Engineer: The target is a predicted transcriptional regulator from Methylacidiphilum, possibly a single domain of it: MNNKRPKRVVVIPTRNSEAARLVENIFKCKWTVSVLDLICQNICRPGQMKKSIPGITTKVLNDLLKKLCEWRIVERTVYPTLPPKVEYKLTSFGQKFMKVLKSVEELQKEIEFNKSYANTAESETEICSFRNGCS

The starting design is a minibinder of 93 residues: SKKLKKLIKKLKKAKKKFLKGAKKKVRKEVKKEVEKAMEELKKEGESEMRAKILYILREMLMTVEQVDDLIDYYMAFEAVIEMLEQALEEEEQ

What does the site look like?

Analyst: The target's helices supply Pro46, Gly47, Lys50, Lys51, Thr58, Lys59, Leu61, Asn62, Leu65 and Lys66. Its strands add Arg76, Val78, Val86 and Tyr88, and its loops add Arg45 and the stretch Pro80, Thr81, Leu82, Pro83 and Pro84. The surface mixes positive charges with nonpolar patches. All the structures and outcomes here are computed, not measured, and real binding may differ.

Engineer: The best design so far is our reference, beginning with the starting one. It has no reliable placement on the target, so its contacts are unknown. Is Y74N, in the binder's fourth helix, predicted to harm or help the complex?

Analyst: To harm it. The variant cannot be placed either, so contacts offer no explanation. Asparagine lacks tyrosine's ring and is less suited to a helix, and either could matter.

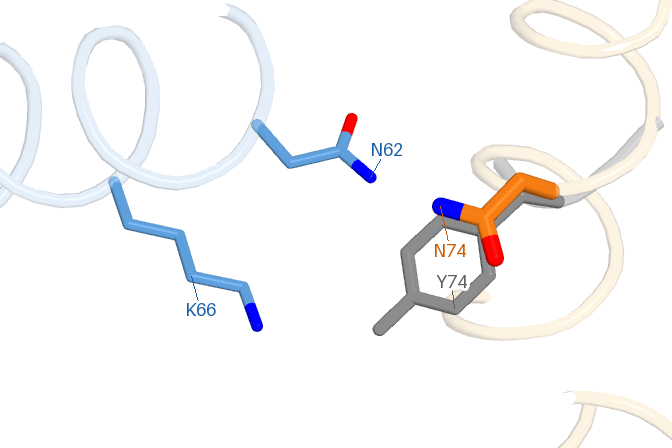
Y74N near target Asn62 and Lys66, with the old side chain in gray, the new one in orange and target residues in blue. The close-ups each come from a single predicted structure, whose polar contacts are dashed; a bond that most other predictions lack is treated as absent in the text.

Engineer: Val80 is in the same binder helix, with no known partner. Is the design improved by V80W?

Analyst: It appears not; predicted binding stays about the same. The placement remains uncertain, and the much larger side chain brings no evident benefit or cost.

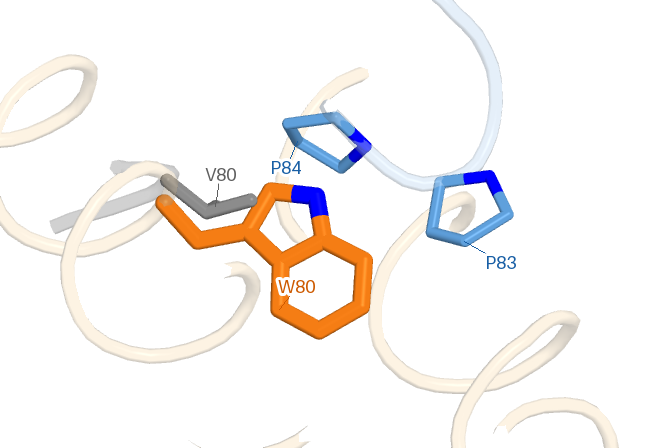
V80W with target Pro83 and Pro84.

Engineer: Would D72G, which removes an acid early in that helix, be an expected gain or loss for binding?

Analyst: A loss. Neither version has dependable contacts, but glycine tends to loosen helices, and giving up a negative charge may be costly against such a basic site.

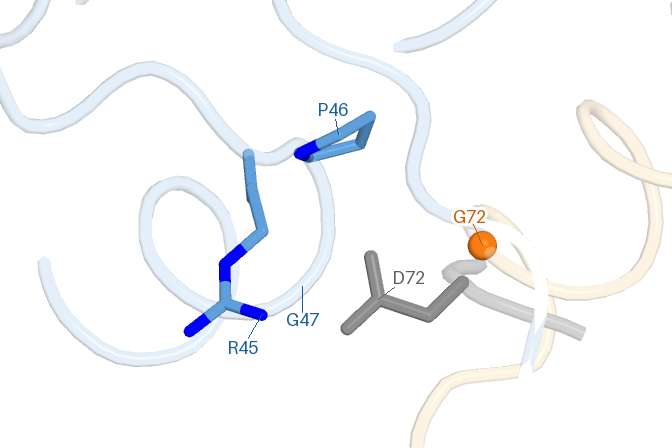
D72G beside target Arg45, Pro46 and Gly47.

Engineer: Would the modelled binder bind better or worse after A79W, which greatly enlarges a small fourth-helix residue?

Analyst: Worse, apparently. Tryptophan may need more room than the position offers, though without a trustworthy complex that is a guess.

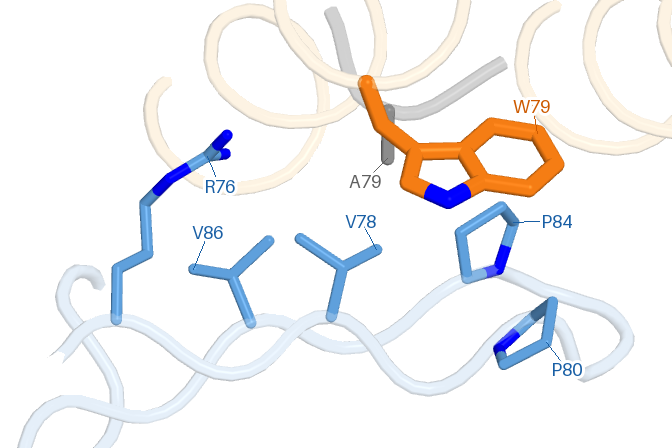
A79W with target Arg76, Val78, Pro80, Pro84 and Val86.

Engineer: One turn further along the binder, is E82W predicted to be harmful or helpful?

Analyst: Harmful. There are still no contacts to interpret. Trading an acid for a bulky ring might reduce attraction to the positively charged target.

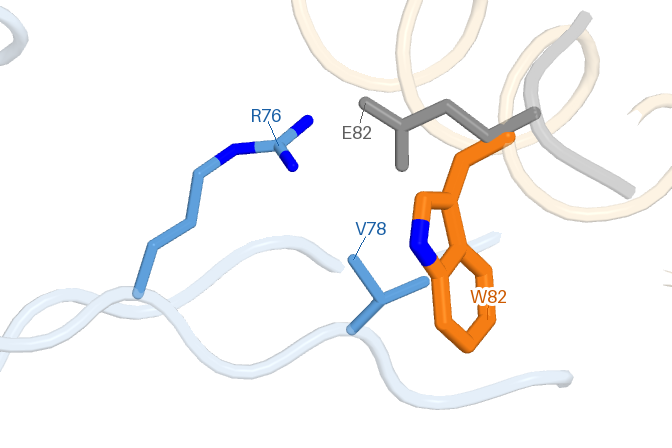
E82W near target Arg76 and Val78.

Engineer: Back at the binder's Tyr74, is the design improved by Y74E?

Analyst: It appears not; computed binding worsens, and the placement stays unresolved. Both asparagine and glutamate fall short of tyrosine, which suggests that the ring is useful here and that negative charge cannot replace it.

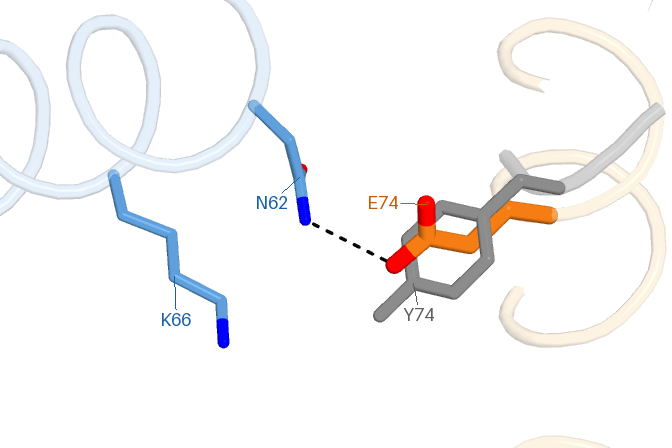
Y74E with target Asn62 and Lys66.

Engineer: Ile71 lies near the start of the binder's fourth helix, its partners also unknown. Would I71A be a predicted gain or loss?

Analyst: A large gain, and this variant becomes the reference. The binder now has a well-defined position, with Ala71 resting against target Pro46 and Lys50. The helix probably needs to approach closely here, which a methyl group allows and a branched isoleucine obstructs.

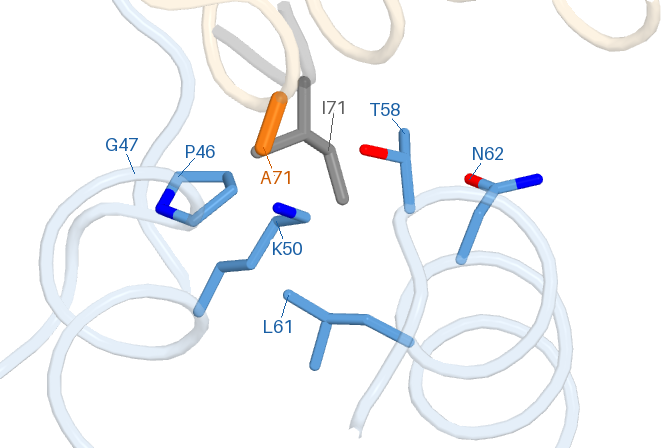
I71A among target Pro46, Gly47, Lys50, Thr58, Leu61 and Asn62.

Engineer: With I71A carried forward, binder Asp72 forms a salt bridge to target Arg45 and a hydrogen bond to the backbone of Gly47. Should binding be better or worse after D72Y?

Analyst: Far worse, by the prediction. The binder loses its defined position. Tyrosine cannot supply the charge that pairs with Arg45, and its ring probably fits poorly so near the target's backbone.

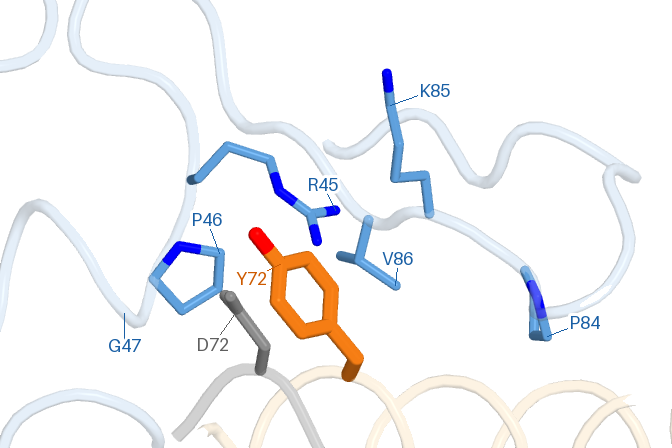
D72Y laid onto the earlier design's pose, with target Arg45, Pro46, Gly47, Pro84, Lys85 and Val86.

Engineer: Binder Glu78, midway along the fourth helix, hydrogen bonds to target Asn62 and pairs with Lys66. Is E78H expected to harm or help the complex?

Analyst: To harm it greatly, leaving no reliable arrangement of the two proteins. Histidine is mostly uncharged, so losing the salt bridge is a likely cause.

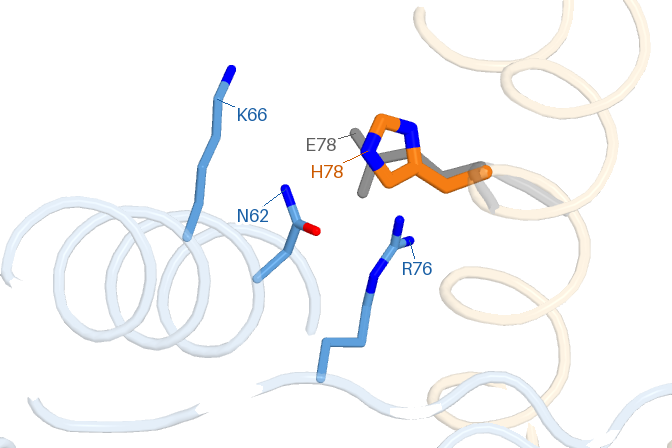
E78H near target Asn62, Lys66 and Arg76.

Engineer: In the binder's third helix, Arg58 only grazes target Leu82. Is the design improved by R58A?

Analyst: It appears not; predicted binding worsens sharply, and the placement becomes uncertain. So slight a contact does not explain that. The arginine may help support the binder's own structure.

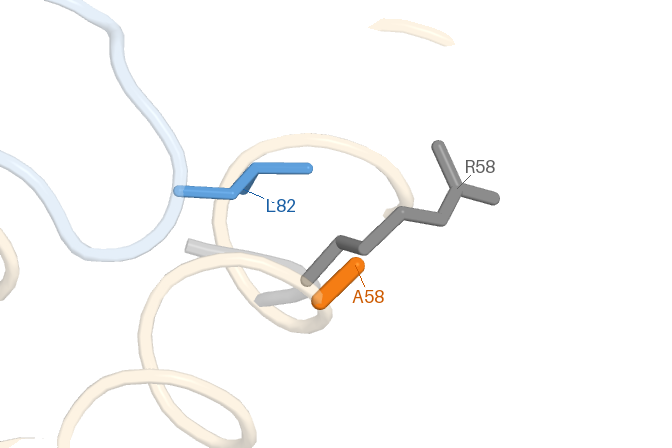
R58A beside target Leu82.

Engineer: Thr63, in that same binder helix, lightly brushes target Pro83 and Pro84. Would T63Y be a gain or a loss for modelled binding?

Analyst: A heavy loss, with no dependable complex. Perhaps the large ring crowds the target's proline-rich loop. A light contact need not mean there is space to fill.

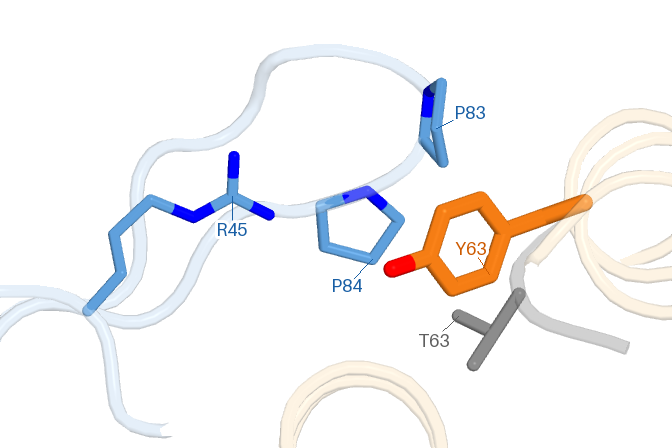
T63Y with target Arg45, Pro83 and Pro84.

Engineer: This step returns to binder Glu78, the partner of target Asn62 and Lys66. Would the design bind better or worse after E78Y?

Analyst: Much worse, the prediction says, and its position is no longer clear. Tyrosine and histidine can both form hydrogen bonds, yet neither substitutes for glutamate. That points to a need for its charge, its slim flexible shape, or both.

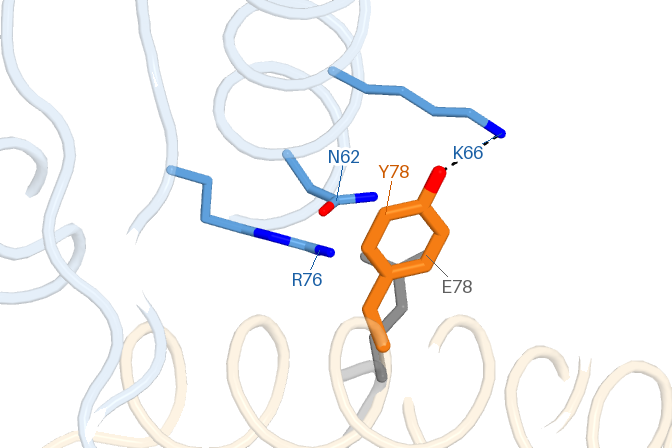
E78Y with target Asn62, Lys66 and Arg76.

Engineer: R58E reverses the charge of the binder residue that skims target Leu82. Is that predicted to be harmful or helpful?

Analyst: Very harmful, and no new contacts can be trusted. Since alanine also does poorly, the likelier cause is the loss of something arginine provides, such as length or positive charge. The contacts do not settle which.

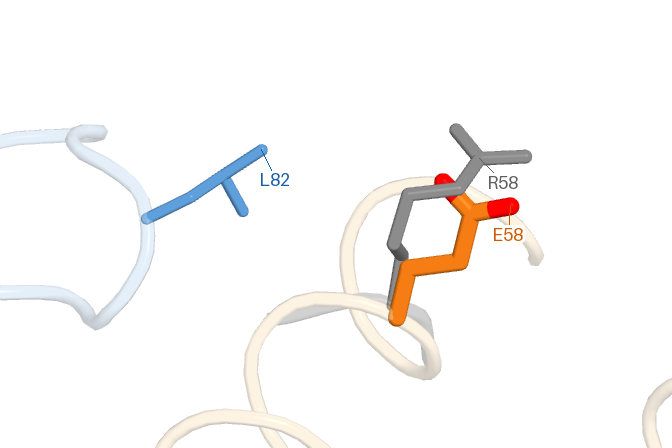
R58E laid onto the earlier design's pose, beside target Leu82.

Engineer: Met75, in the binder's fourth helix, nestles among target Pro46, Leu61, Asn62 and Leu65. Is the design improved by M75L?

Analyst: It appears not; expected binding is far worse, with no settled placement. Both residues are nonpolar, but methionine is unbranched and flexible. It can probably reach into a recess that the shorter, forked leucine cannot fit.

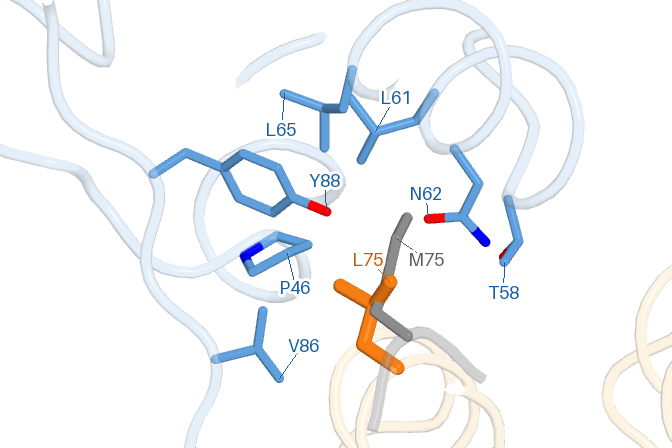
M75L among target Pro46, Thr58, Leu61, Asn62, Leu65, Val86 and Tyr88.

Engineer: Glu59, in the binder's third helix, lies against target Leu82 and Pro84. Would E59M be a computed gain or loss for binding?

Analyst: A large gain, so it joins I71A in the reference. Met59 keeps both partners and also reaches target Pro80. Binder Tyr55 now meets Pro80 and Leu82, and binder Arg58 settles against Leu82, although binder Met75 loses contact with target Leu65. This nonpolar loop probably suits methionine better than an acid, which is costly to remove from water.

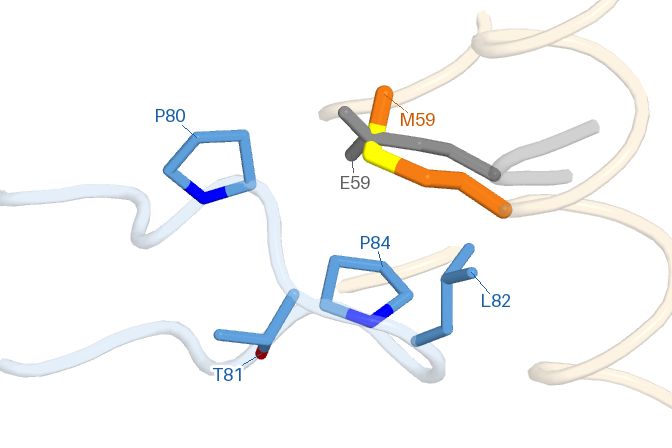
E59M with target Pro80, Thr81, Leu82 and Pro84.

Engineer: Leu70, at the start of the binder's fourth helix, makes only marginal contact with target Thr58. Is binding predicted to be better or worse after L70D?

Analyst: Better, and the reference takes on this change too. Asp70 still hardly reaches Thr58, so direct contact does not explain it. Elsewhere, binder Glu78 regains a hydrogen bond to target Asn62. Aspartate may stabilize the first turn of the helix, and its charge may complement the basic site.

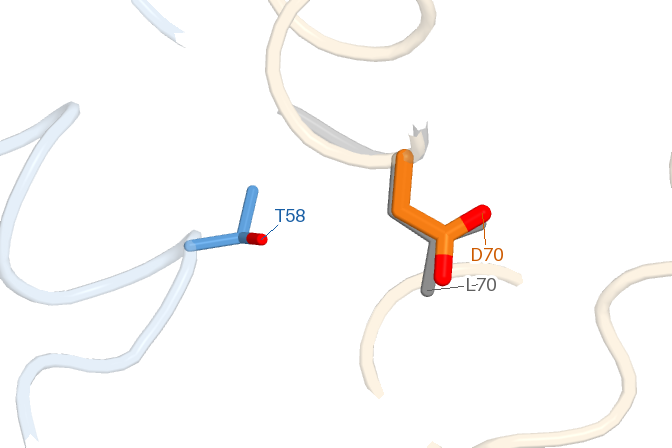
L70D beside target Thr58.

Engineer: In this reference, binder Asp72 still holds target Arg45 and the backbone of Gly47. Is D72P expected to harm or help the complex?

Analyst: To harm it severely. Pro72 touches Gly47 but makes neither the salt bridge nor the hydrogen bond, and binder Met75 loses target Val86. Proline may also distort the helix, but glycine and tyrosine do poorly here as well, so the missing aspartate is the likely common cause.

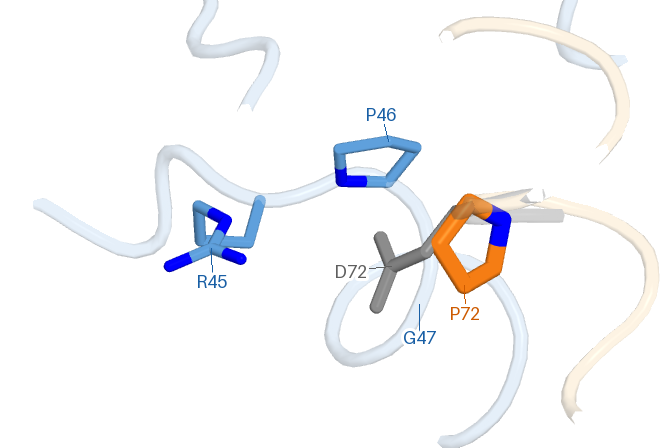
D72P near target Arg45, Pro46 and Gly47.

Engineer: Which design ranks highest overall?

Analyst: The one carrying I71A, E59M and L70D, which has a confidently modelled interface and is predicted to bind far better than the start: SKKLKKLIKKLKKAKKKFLKGAKKKVRKEVKKEVEKAMEELKKEGESEMRAKILYILRMMLMTVEQVDDDADYYMAFEAVIEMLEQALEEEEQ

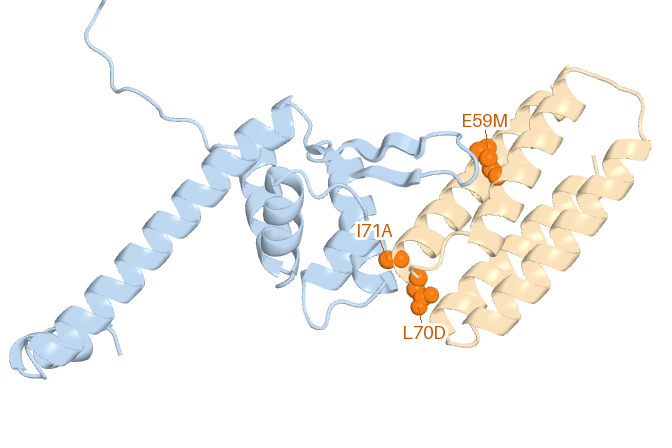
The final complex, with the target in pale blue, the binder in pale orange and side chains that differ from the start as orange spheres.

Engineer: What does this target want from a binder?

Analyst: The predictions favor two helices with closely fitting nonpolar side chains, bordered by acids. On the binder's fourth helix, they favor a small Ala71 against target Pro46 and Lys50, and a flexible Met75 against Pro46, Leu61, Asn62 and Val86. The ring of binder Tyr74 covers target Thr58 and Asn62, while binder Ala79 and Met83 meet target Val78.

On the third helix, binder Tyr55, Arg58, Met59 and Met62 cover the target's loop from Pro80 to Pro84, with Tyr55 also hydrogen bonding to the Pro80 backbone. Position 59 does much better with nonpolar methionine than with glutamate.

The salt bridges join binder Asp69 to target Lys51, Asp72 to Arg45, Glu78 to Lys66 and Glu82 to Arg76. Aspartate is also favored at binder position 70, despite little direct contact.

Engineer: And what should a binder avoid?

Analyst: The predictions argue against replacing the acids at binder positions 72, 78 and 82, adding bulk at 63, 71 or 79, using leucine at 75, and giving up Arg58 or Tyr74. The evidence at 74, 79 and 82 is less direct, because those changes are compared in a design with no reliable placement. Nor do they favor adding acids just because the target is basic: glutamate is the poorer choice at 58, 59 and 74, where the modelled contacts depend on packing.